# Designing a minibinder against a TIGR04255 family protein

The binder covers an exposed strand edge of its target, a TIGR04255 family protein, along with the adjoining turn and nearby sheet surface. Its first strand pairs with that edge, backbone to backbone.

Target sequence: MHLYGQDTMTIDPHTLHPAEDVPLGNLPPADPTLLGDAPLEVAVIEIRYTSSSSEISPETAAAFRDELVEDTGVDYPNIQPAVQQQMRIDFGANGVSQVAAESQGWQIASADGTLITLMPDILIMQINRYERWSTSVKPPLTVIVESLARLVKPSLVHRVGLRYVDRFHDSGFDSAAAWHGRIHDTLLGPVLNPDFGAGVQAAQQQVEIRIDDHHGALLRHGPVRDDSGKCVQYLLDTDVFRHSSFTFDPGQVVMSAERLNRTALSIFQSSVTDTYLKKLRAGGEG

Starting binder: MKYSVYIRRITTNLDDPPLSSSSLPLDTPKPEILTMEEIREIVLDYLEANAPEGTTVDVEVRPED

Predicted structure:
Amino acid sequence: MHLYGQDTMTIDPHTLHPAEDVPLGNLPPADPTLLGDAPLEVAVIEIRYTSSSSEISPETAAAFRDELVEDTGVDYPNIQPAVQQQMRIDFGANGVSQVAAESQGWQIASADGTLITLMPDILIMQINRYERWSTSVKPPLTVIVESLARLVKPSLVHRVGLRYVDRFHDSGFDSAAAWHGRIHDTLLGPVLNPDFGAGVQAAQQQVEIRIDDHHGALLRHGPVRDDSGKCVQYLLDTDVFRHSSFTFDPGQVVMSAERLNRTALSIFQSSVTDTYLKKLRAGGEG
Amino acid sequence: MKYSVYIRRITTNLDDPPLSSSSLPLDTPKPEILTMEEIREIVLDYLEANAPEGTTVDVEVRPED
């Protein structure tokens, strides 16, 4: 399974647009060479937009699913109603207050592991079988945002987000410090302390990154134990997003997502050592 | 310290009761001694542990303003 970016061995002409090929801000260009031993657990694309309704009708959901099937050739046999509950709880000088809202939408699942959540104000595309951006993400995303424009007719986009959850595994690793030489020293931090680092039991971090005036990232990372409790894995959760508003346009949404992808790849390659990146590209045989 | 907790819960289990702030584990420990990531994890762990099949949860914690 390939993780990020484009397959450089098979260049897709639709991915050669210059603006989409560079990361945002001052982040370094990333090498799009596919990983033979990709640590990707899941990829999620999120589009938040303005809606005039609290619900998506069954007829709209069925039409949306039918357009996906027709335009992608992928079967979406599972369609279920879903409820979104949103709550904001404020903790301040006046005690606790809350605001809550509900909306009705749908979950639409493909046989190949794509889950689409369609709500009046948000679309979420979760990809569990990711191979490469140019085939696993961009074509179905393009269909999805075009169908969204036709059937839901959002007026304003508030956020486009791309989140990659990577879980690094090595069956011989039983401590956080074992990740030295694999995960970049700047992420490991206290784990590398020569006096107490071997004793670090937990080191979860959230790093907020300003990329430019319209884009940011949240990098959540740290060592985690596997289900057996015997191995220590490393979790890297990279959420890159555009947080400025723009008029809904399918081409601009897809272009934003492509720029977020190049940015996420740049952050990923800055989060691991060069030696480990080469090992991941070689497919773990080493 | 002033902060907000944002919860988005999407469920296909339509018989579930709505979210209520009174059921959340935010009374203890006290928020002013925890990091925002610790608060997020406490709320997320609670909601995931009590989530029925077909439910997903996302939690964000941000400083006020």

Every structure and binding outcome here is computed, with nothing measured. Each step alters the current lead, initially the starting binder, and its changes carry forward only if it becomes the new lead. Changes are always in the binder, and residues numbered above 65 always belong to the target.

## The paired strand and the Phe91 turn

What happens on changing isoleucine 7 to phenylalanine and arginine 40 to phenylalanine, when Ile7 pairs with target Met87 and Arg40 lies near Arg220?

Predicted affinity falls sharply, and the binder cannot be placed reliably. Either ring may be too bulky, but there are no trustworthy contacts to check.

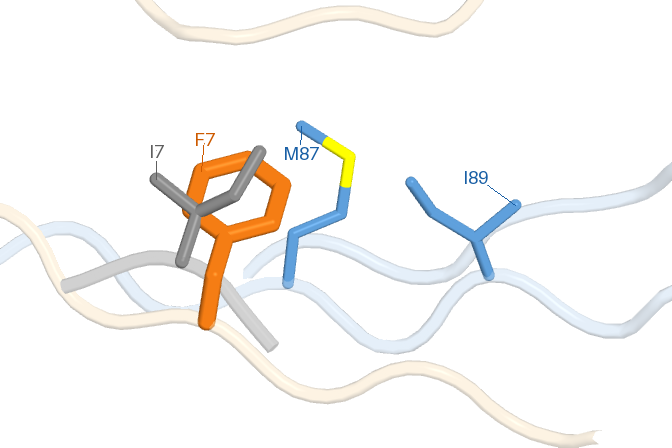
Isoleucine 7 to phenylalanine, with the old side chain gray, the new one orange, and target Met87 and Ile89 blue. Only one of the repeated predictions is pictured each time, with dashes for its possible hydrogen bonds; the text goes by what most predictions agree on, which may be fewer bonds.

Lys2 grazes the target's turn, and Tyr6 rests on Arg88. What about lysine 2 to tyrosine with tyrosine 6 to phenylalanine?

This is a better predicted binder and becomes the current lead. Tyr2 covers Phe91, Gly92 and Ala93, Phe6 stays on Arg88, and binder Thr28 reaches Val96. A flat ring plausibly suits the turn, though neither change is tested alone.

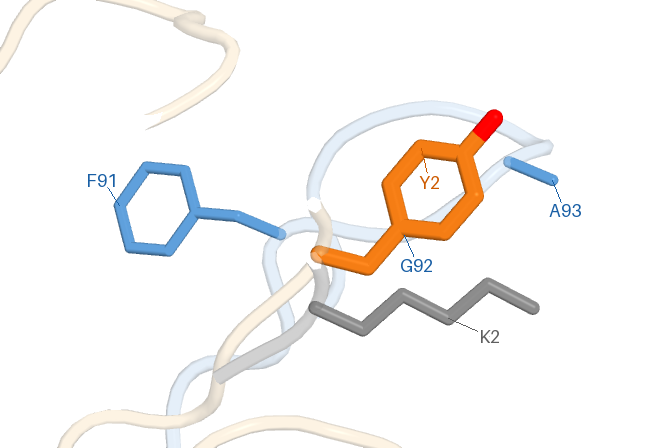
Lysine 2 to tyrosine, beside target Phe91, Gly92 and Ala93.

How do valine 5 to methionine and phenylalanine 6 to leucine fare, where Val5 touches Phe91 and Phe6 touches Arg88?

The variant scores far below the current lead. Both contacts persist and Met5 adds packing against Ile89, but binder Ser21 leaves Ile89 and Ser4 loses its hydrogen bond to Asp90. Methionine may crowd its neighbors.

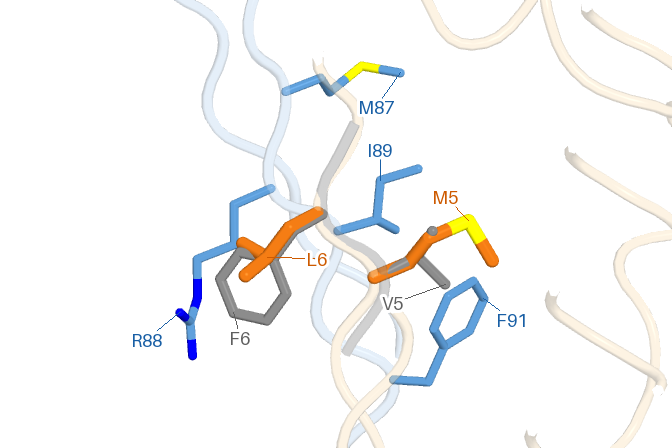
Valine 5 to methionine and phenylalanine 6 to leucine, with target Met87, Arg88, Ile89 and Phe91.

Leu26 lies against Phe91, while Pro29 has no lasting target contact. What follows from leucine 26 to glutamine and proline 29 to valine?

Predicted affinity falls. Val29 reaches Phe91 but Gln26 lets go, suggesting that the new contact cannot replace leucine's hydrophobic cover.

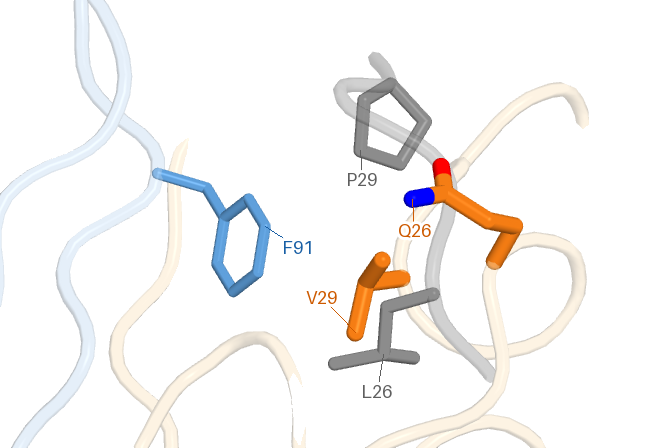
Leucine 26 to glutamine and proline 29 to valine near target Phe91, with the old binder overlaid on the new pose.

Val5 and Ile7 pair with the target strand, and Ser20 skims Met87 and Gln98. What of valine 5 to isoleucine, isoleucine 7 to glutamate and serine 20 to isoleucine?

A much poorer predicted binder results, with no dependable pose. Placing a charge beside hydrophobic Met87 and Ile89 is one possible cause.

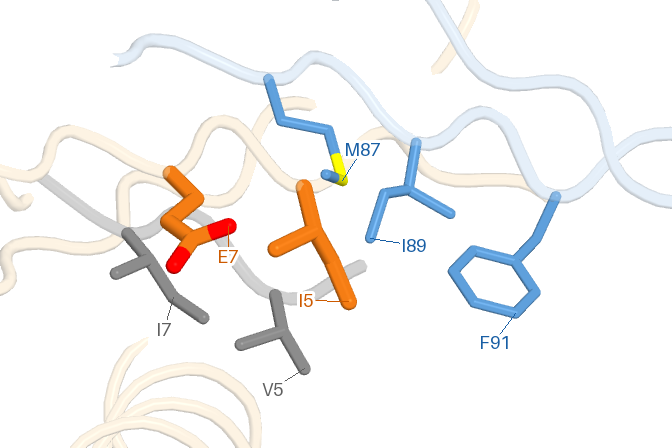
Valine 5 to isoleucine and isoleucine 7 to glutamate, with target Met87, Ile89 and Phe91.

Arg9 hydrogen-bonds to Gln85, Pro31 has no regular partner, and Glu64 sits near Asp90. How do arginine 9 to methionine, proline 31 to valine and glutamate 64 to leucine compare?

Predicted affinity rises, giving a new lead. Met9 keeps the backbone pairing, Val31 meets Phe91, Leu64 rests on Asp90, and Thr28 bonds to Gly92's backbone. Added hydrophobic cover and reduced charge repulsion may both contribute.

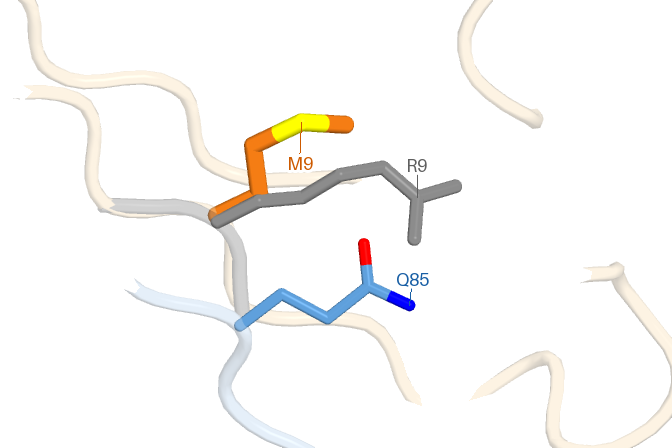
Arginine 9 to methionine, beside target Gln85.

## The binder's long loop and second helix

Ser4 bonds to Arg88 and Asp90, Ser21 contacts Ile89 and Gln98, and Arg40 neighbors Arg220. What comes of serine 4 to leucine, serine 21 to histidine and arginine 40 to glutamine?

Together they are predicted to weaken binding. His21 adds contact with Val96, but Leu4 loses serine's hydrogen bonds and Gln40 hardly reaches the target. The lost polar bonds may outweigh the extra packing.

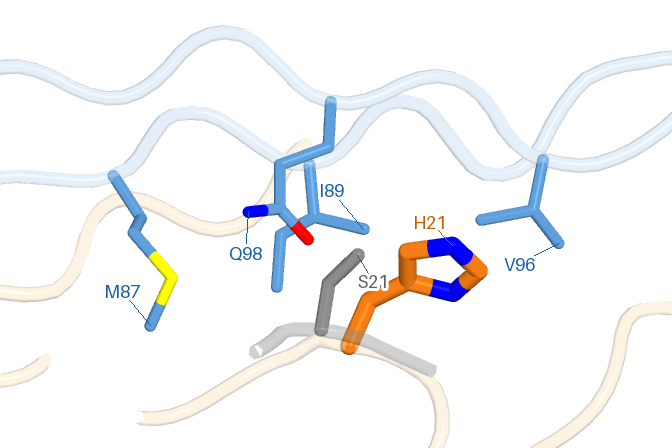
Serine 21 to histidine, among target Met87, Ile89, Val96 and Gln98.

Leu14 covers Pro81, Ala82 and Val83, while Ser20 brushes Met87 and Glu37 brushes Gln206. What about leucine 14 to valine, serine 20 to proline and glutamate 37 to glutamine?

Predicted affinity is essentially unchanged, so the current lead stays. Val14 gives up Pro81 while Gln37 settles on Gln206, possibly an even trade.

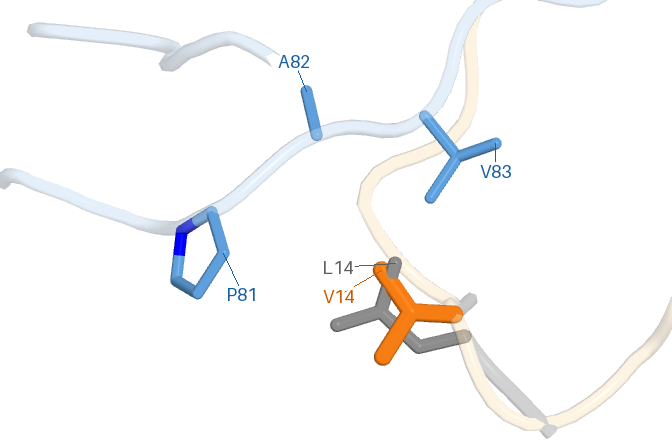
Leucine 14 to valine, with target Pro81, Ala82 and Val83.

Thr11 pairs with Val83, Thr28 bonds to Gly92, and Leu64 touches Asp90. Where do threonine 11 to leucine, threonine 28 to isoleucine and leucine 64 to glutamine leave the design?

It scores below the current lead. Leu11 packs against Val83 and Gln85, and Ile28 and Gln64 meet Phe91. Losing the side-chain hydrogen bonds from Thr28 to Gly92 and Ser21 to Gln98 may cost more.

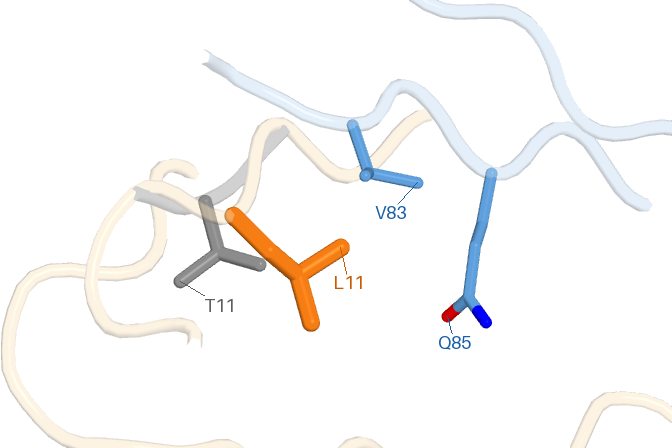
Threonine 11 to leucine, beside target Val83 and Gln85.

Neither Asp16 nor Met36 consistently touches the target. What do aspartate 16 to phenylalanine and methionine 36 to arginine do?

They are predicted to strengthen binding, and this design takes the lead. Arg36 forms a salt bridge with Glu208, Phe16 grazes Gln85, and Pro17's backbone bonds to Gln85. The charge pair is a likely contributor, though it is not isolated.

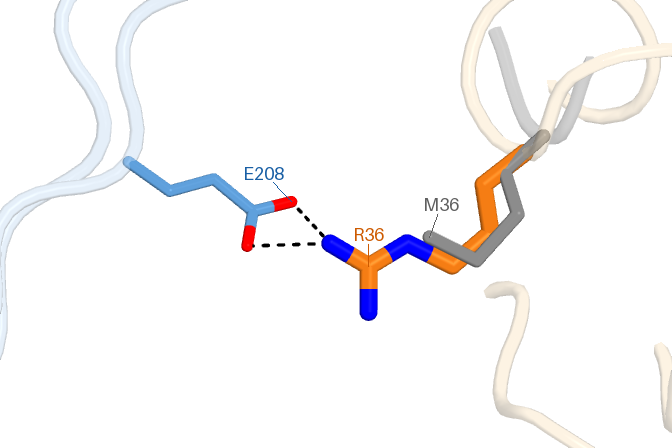
Methionine 36 to arginine, beside target Glu208.

## The sheet face and strand edge

Ile10 sits on Gln84, Thr117 and Met119, and Arg36 pairs with Glu208. How do isoleucine 10 to lysine and arginine 36 to lysine perform?

The result is a poorer predicted binder. The salt bridge survives, while Lys10 trades Thr117 for Ile124. This partly hydrophobic patch probably disfavors a charge.

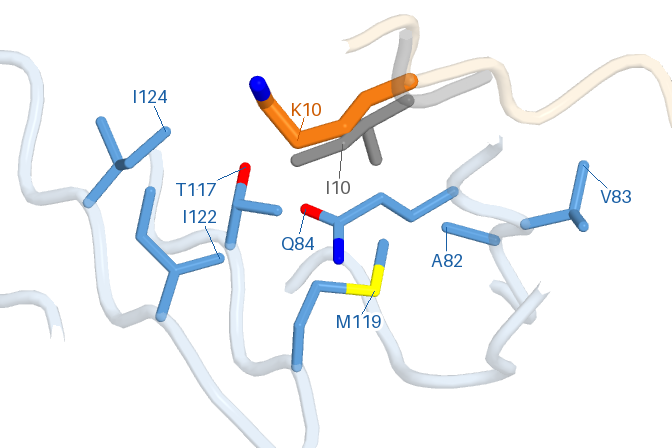
Isoleucine 10 to lysine, with target residues including Gln84, Thr117, Met119 and Ile124.

Pro18 skims Gln85 and Glu102, Leu26 covers Phe91, and Glu60 lacks a stable contact. What follows from proline 18 to asparagine, leucine 26 to histidine and glutamate 60 to glutamine?

Predicted affinity drops steeply. Asn18 and Gln60 make only glancing contacts, His26 shifts to Val96, and binder Val31 also leaves Phe91. Disrupted packing around that ring is the likeliest reason.

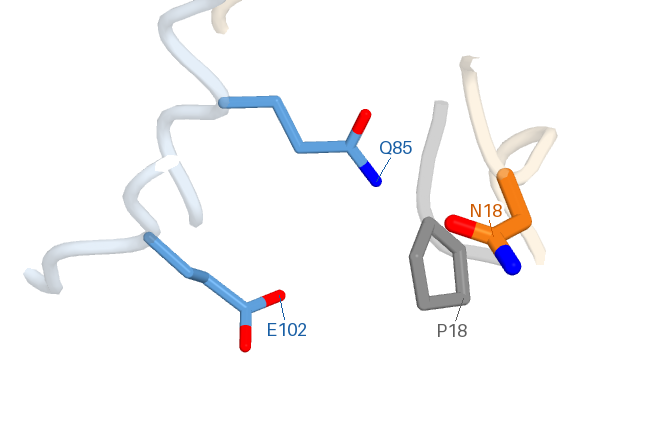
Proline 18 to asparagine, near target Gln85 and Glu102.

Ile7 pairs with Met87, Asp27 grazes Phe91, and Arg40 bonds to Gln206 near Arg220. What about isoleucine 7 to threonine, aspartate 27 to alanine and arginine 40 to tyrosine?

This combination is predicted to weaken binding. Tyr40 bonds to Arg220 and Thr7 keeps the pairing, but Ala27 loses touch and Thr28 releases Gly92. Threonine may also be too polar for its surroundings.

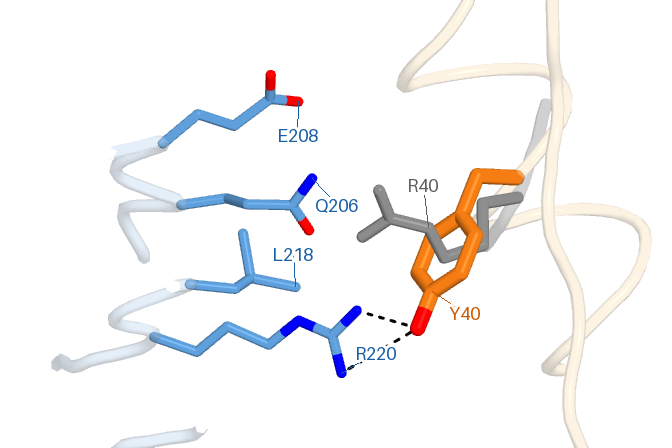
Arginine 40 to tyrosine, among target Gln206, Glu208, Leu218 and Arg220.

With Tyr2 covering the turn and Ile7 paired with Met87, what is the effect of tyrosine 2 to tryptophan and isoleucine 7 to arginine?

The design scores far below the current lead, and no convincing complex emerges. A charge at position 7 is again suspect, although tryptophan's bulk could contribute.

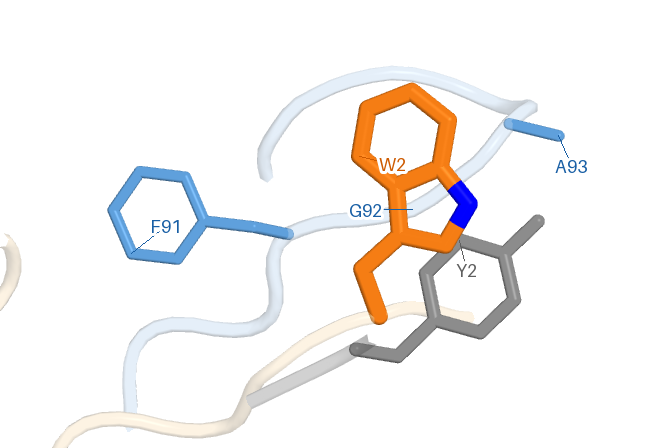
Tyrosine 2 to tryptophan, beside target Phe91, Gly92 and Ala93.

How does leucine 26 to phenylalanine, against Phe91, fare alongside glutamate 60 to glutamine, at a position with no lasting contact?

Predicted affinity falls. Phe26 still meets Phe91 and Gln60 brushes target Arg48, but Thr28's bond to Gly92 disappears. Perhaps the larger ring displaces the binder's loop.

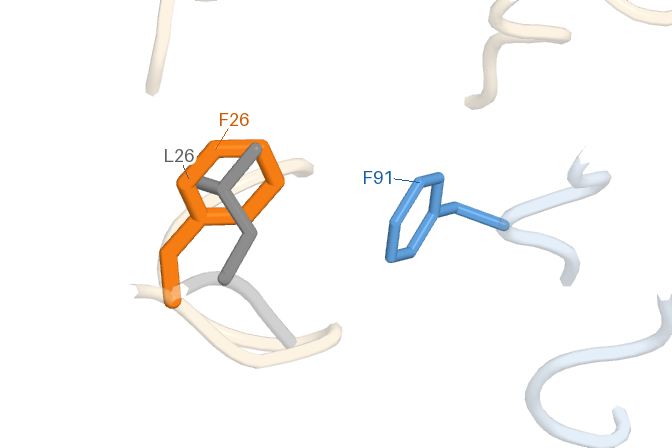
Leucine 26 to phenylalanine, beside target Phe91.

Tyr2 spans the turn, Ser4 bonds to Asp90, and Ser21 bonds to Gln98. What comes of tyrosine 2 to valine, serine 4 to threonine and serine 21 to aspartate?

They make a poorer predicted binder. Thr4 keeps its bond, but Val2 misses Ala93 and Asp21 disengages, and either loss could be responsible.

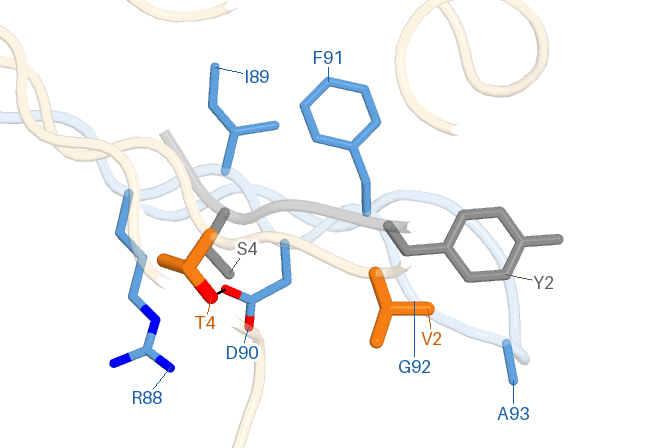
Tyrosine 2 to valine and serine 4 to threonine, along target Arg88 through Ala93.

Val5 touches Phe91, Ile7 pairs with Met87, and Pro17 bonds to Gln85. What about valine 5 to arginine, isoleucine 7 to leucine and proline 17 to alanine?

Predicted affinity plunges, and the binder's placement becomes uncertain. Arginine may suit the hydrophobic site poorly, and losing two beta-branched residues could destabilize the strand.

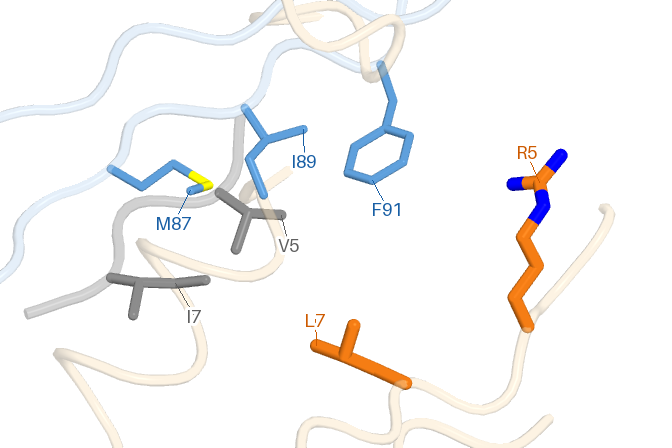
Valine 5 to arginine and isoleucine 7 to leucine, overlaid on the earlier pose beside target Met87, Ile89 and Phe91.

## What this target wants

The best design scores far above the start and has a confidently predicted interface. It carries Tyr2, Phe6, Met9, Phe16, Val31, Arg36 and Leu64.

Final binder: MYYSVFIRMITTNLDFPPLSSSSLPLDTPKVEILTREEIREIVLDYLEANAPEGTTVDVEVRPLD

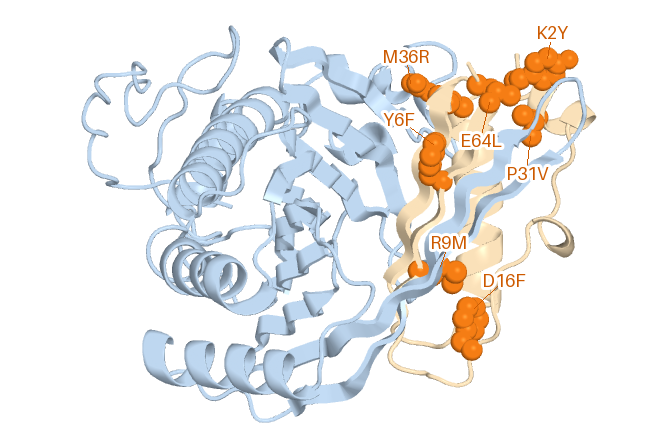
The whole final complex, with the target pale blue, the binder pale orange, and side chains that differ from the start as orange spheres.

The predictions favor a binder strand whose odd positions from 3 to 11 pair with the target's edge, with beta-branched, hydrophobic Val5 and Ile7, and with Ile10 on the sheet face. Around target Phe91, they favor aromatic Tyr2 and aliphatic Leu26 and Val31. Small hydroxyl side chains at 4, 21 and 28 supply hydrogen bonds to Asp90, Gln98 and Gly92. A positive residue at 36 complements Glu208, and an uncharged one at 64 avoids repelling Asp90.

The predictions disfavor charges at 5, 7 or 10, larger side chains at 5 or 7, polar or aromatic replacements for Leu26, and giving up hydrogen bonds for extra packing. Because every step combines changes, each single-position preference remains an inference.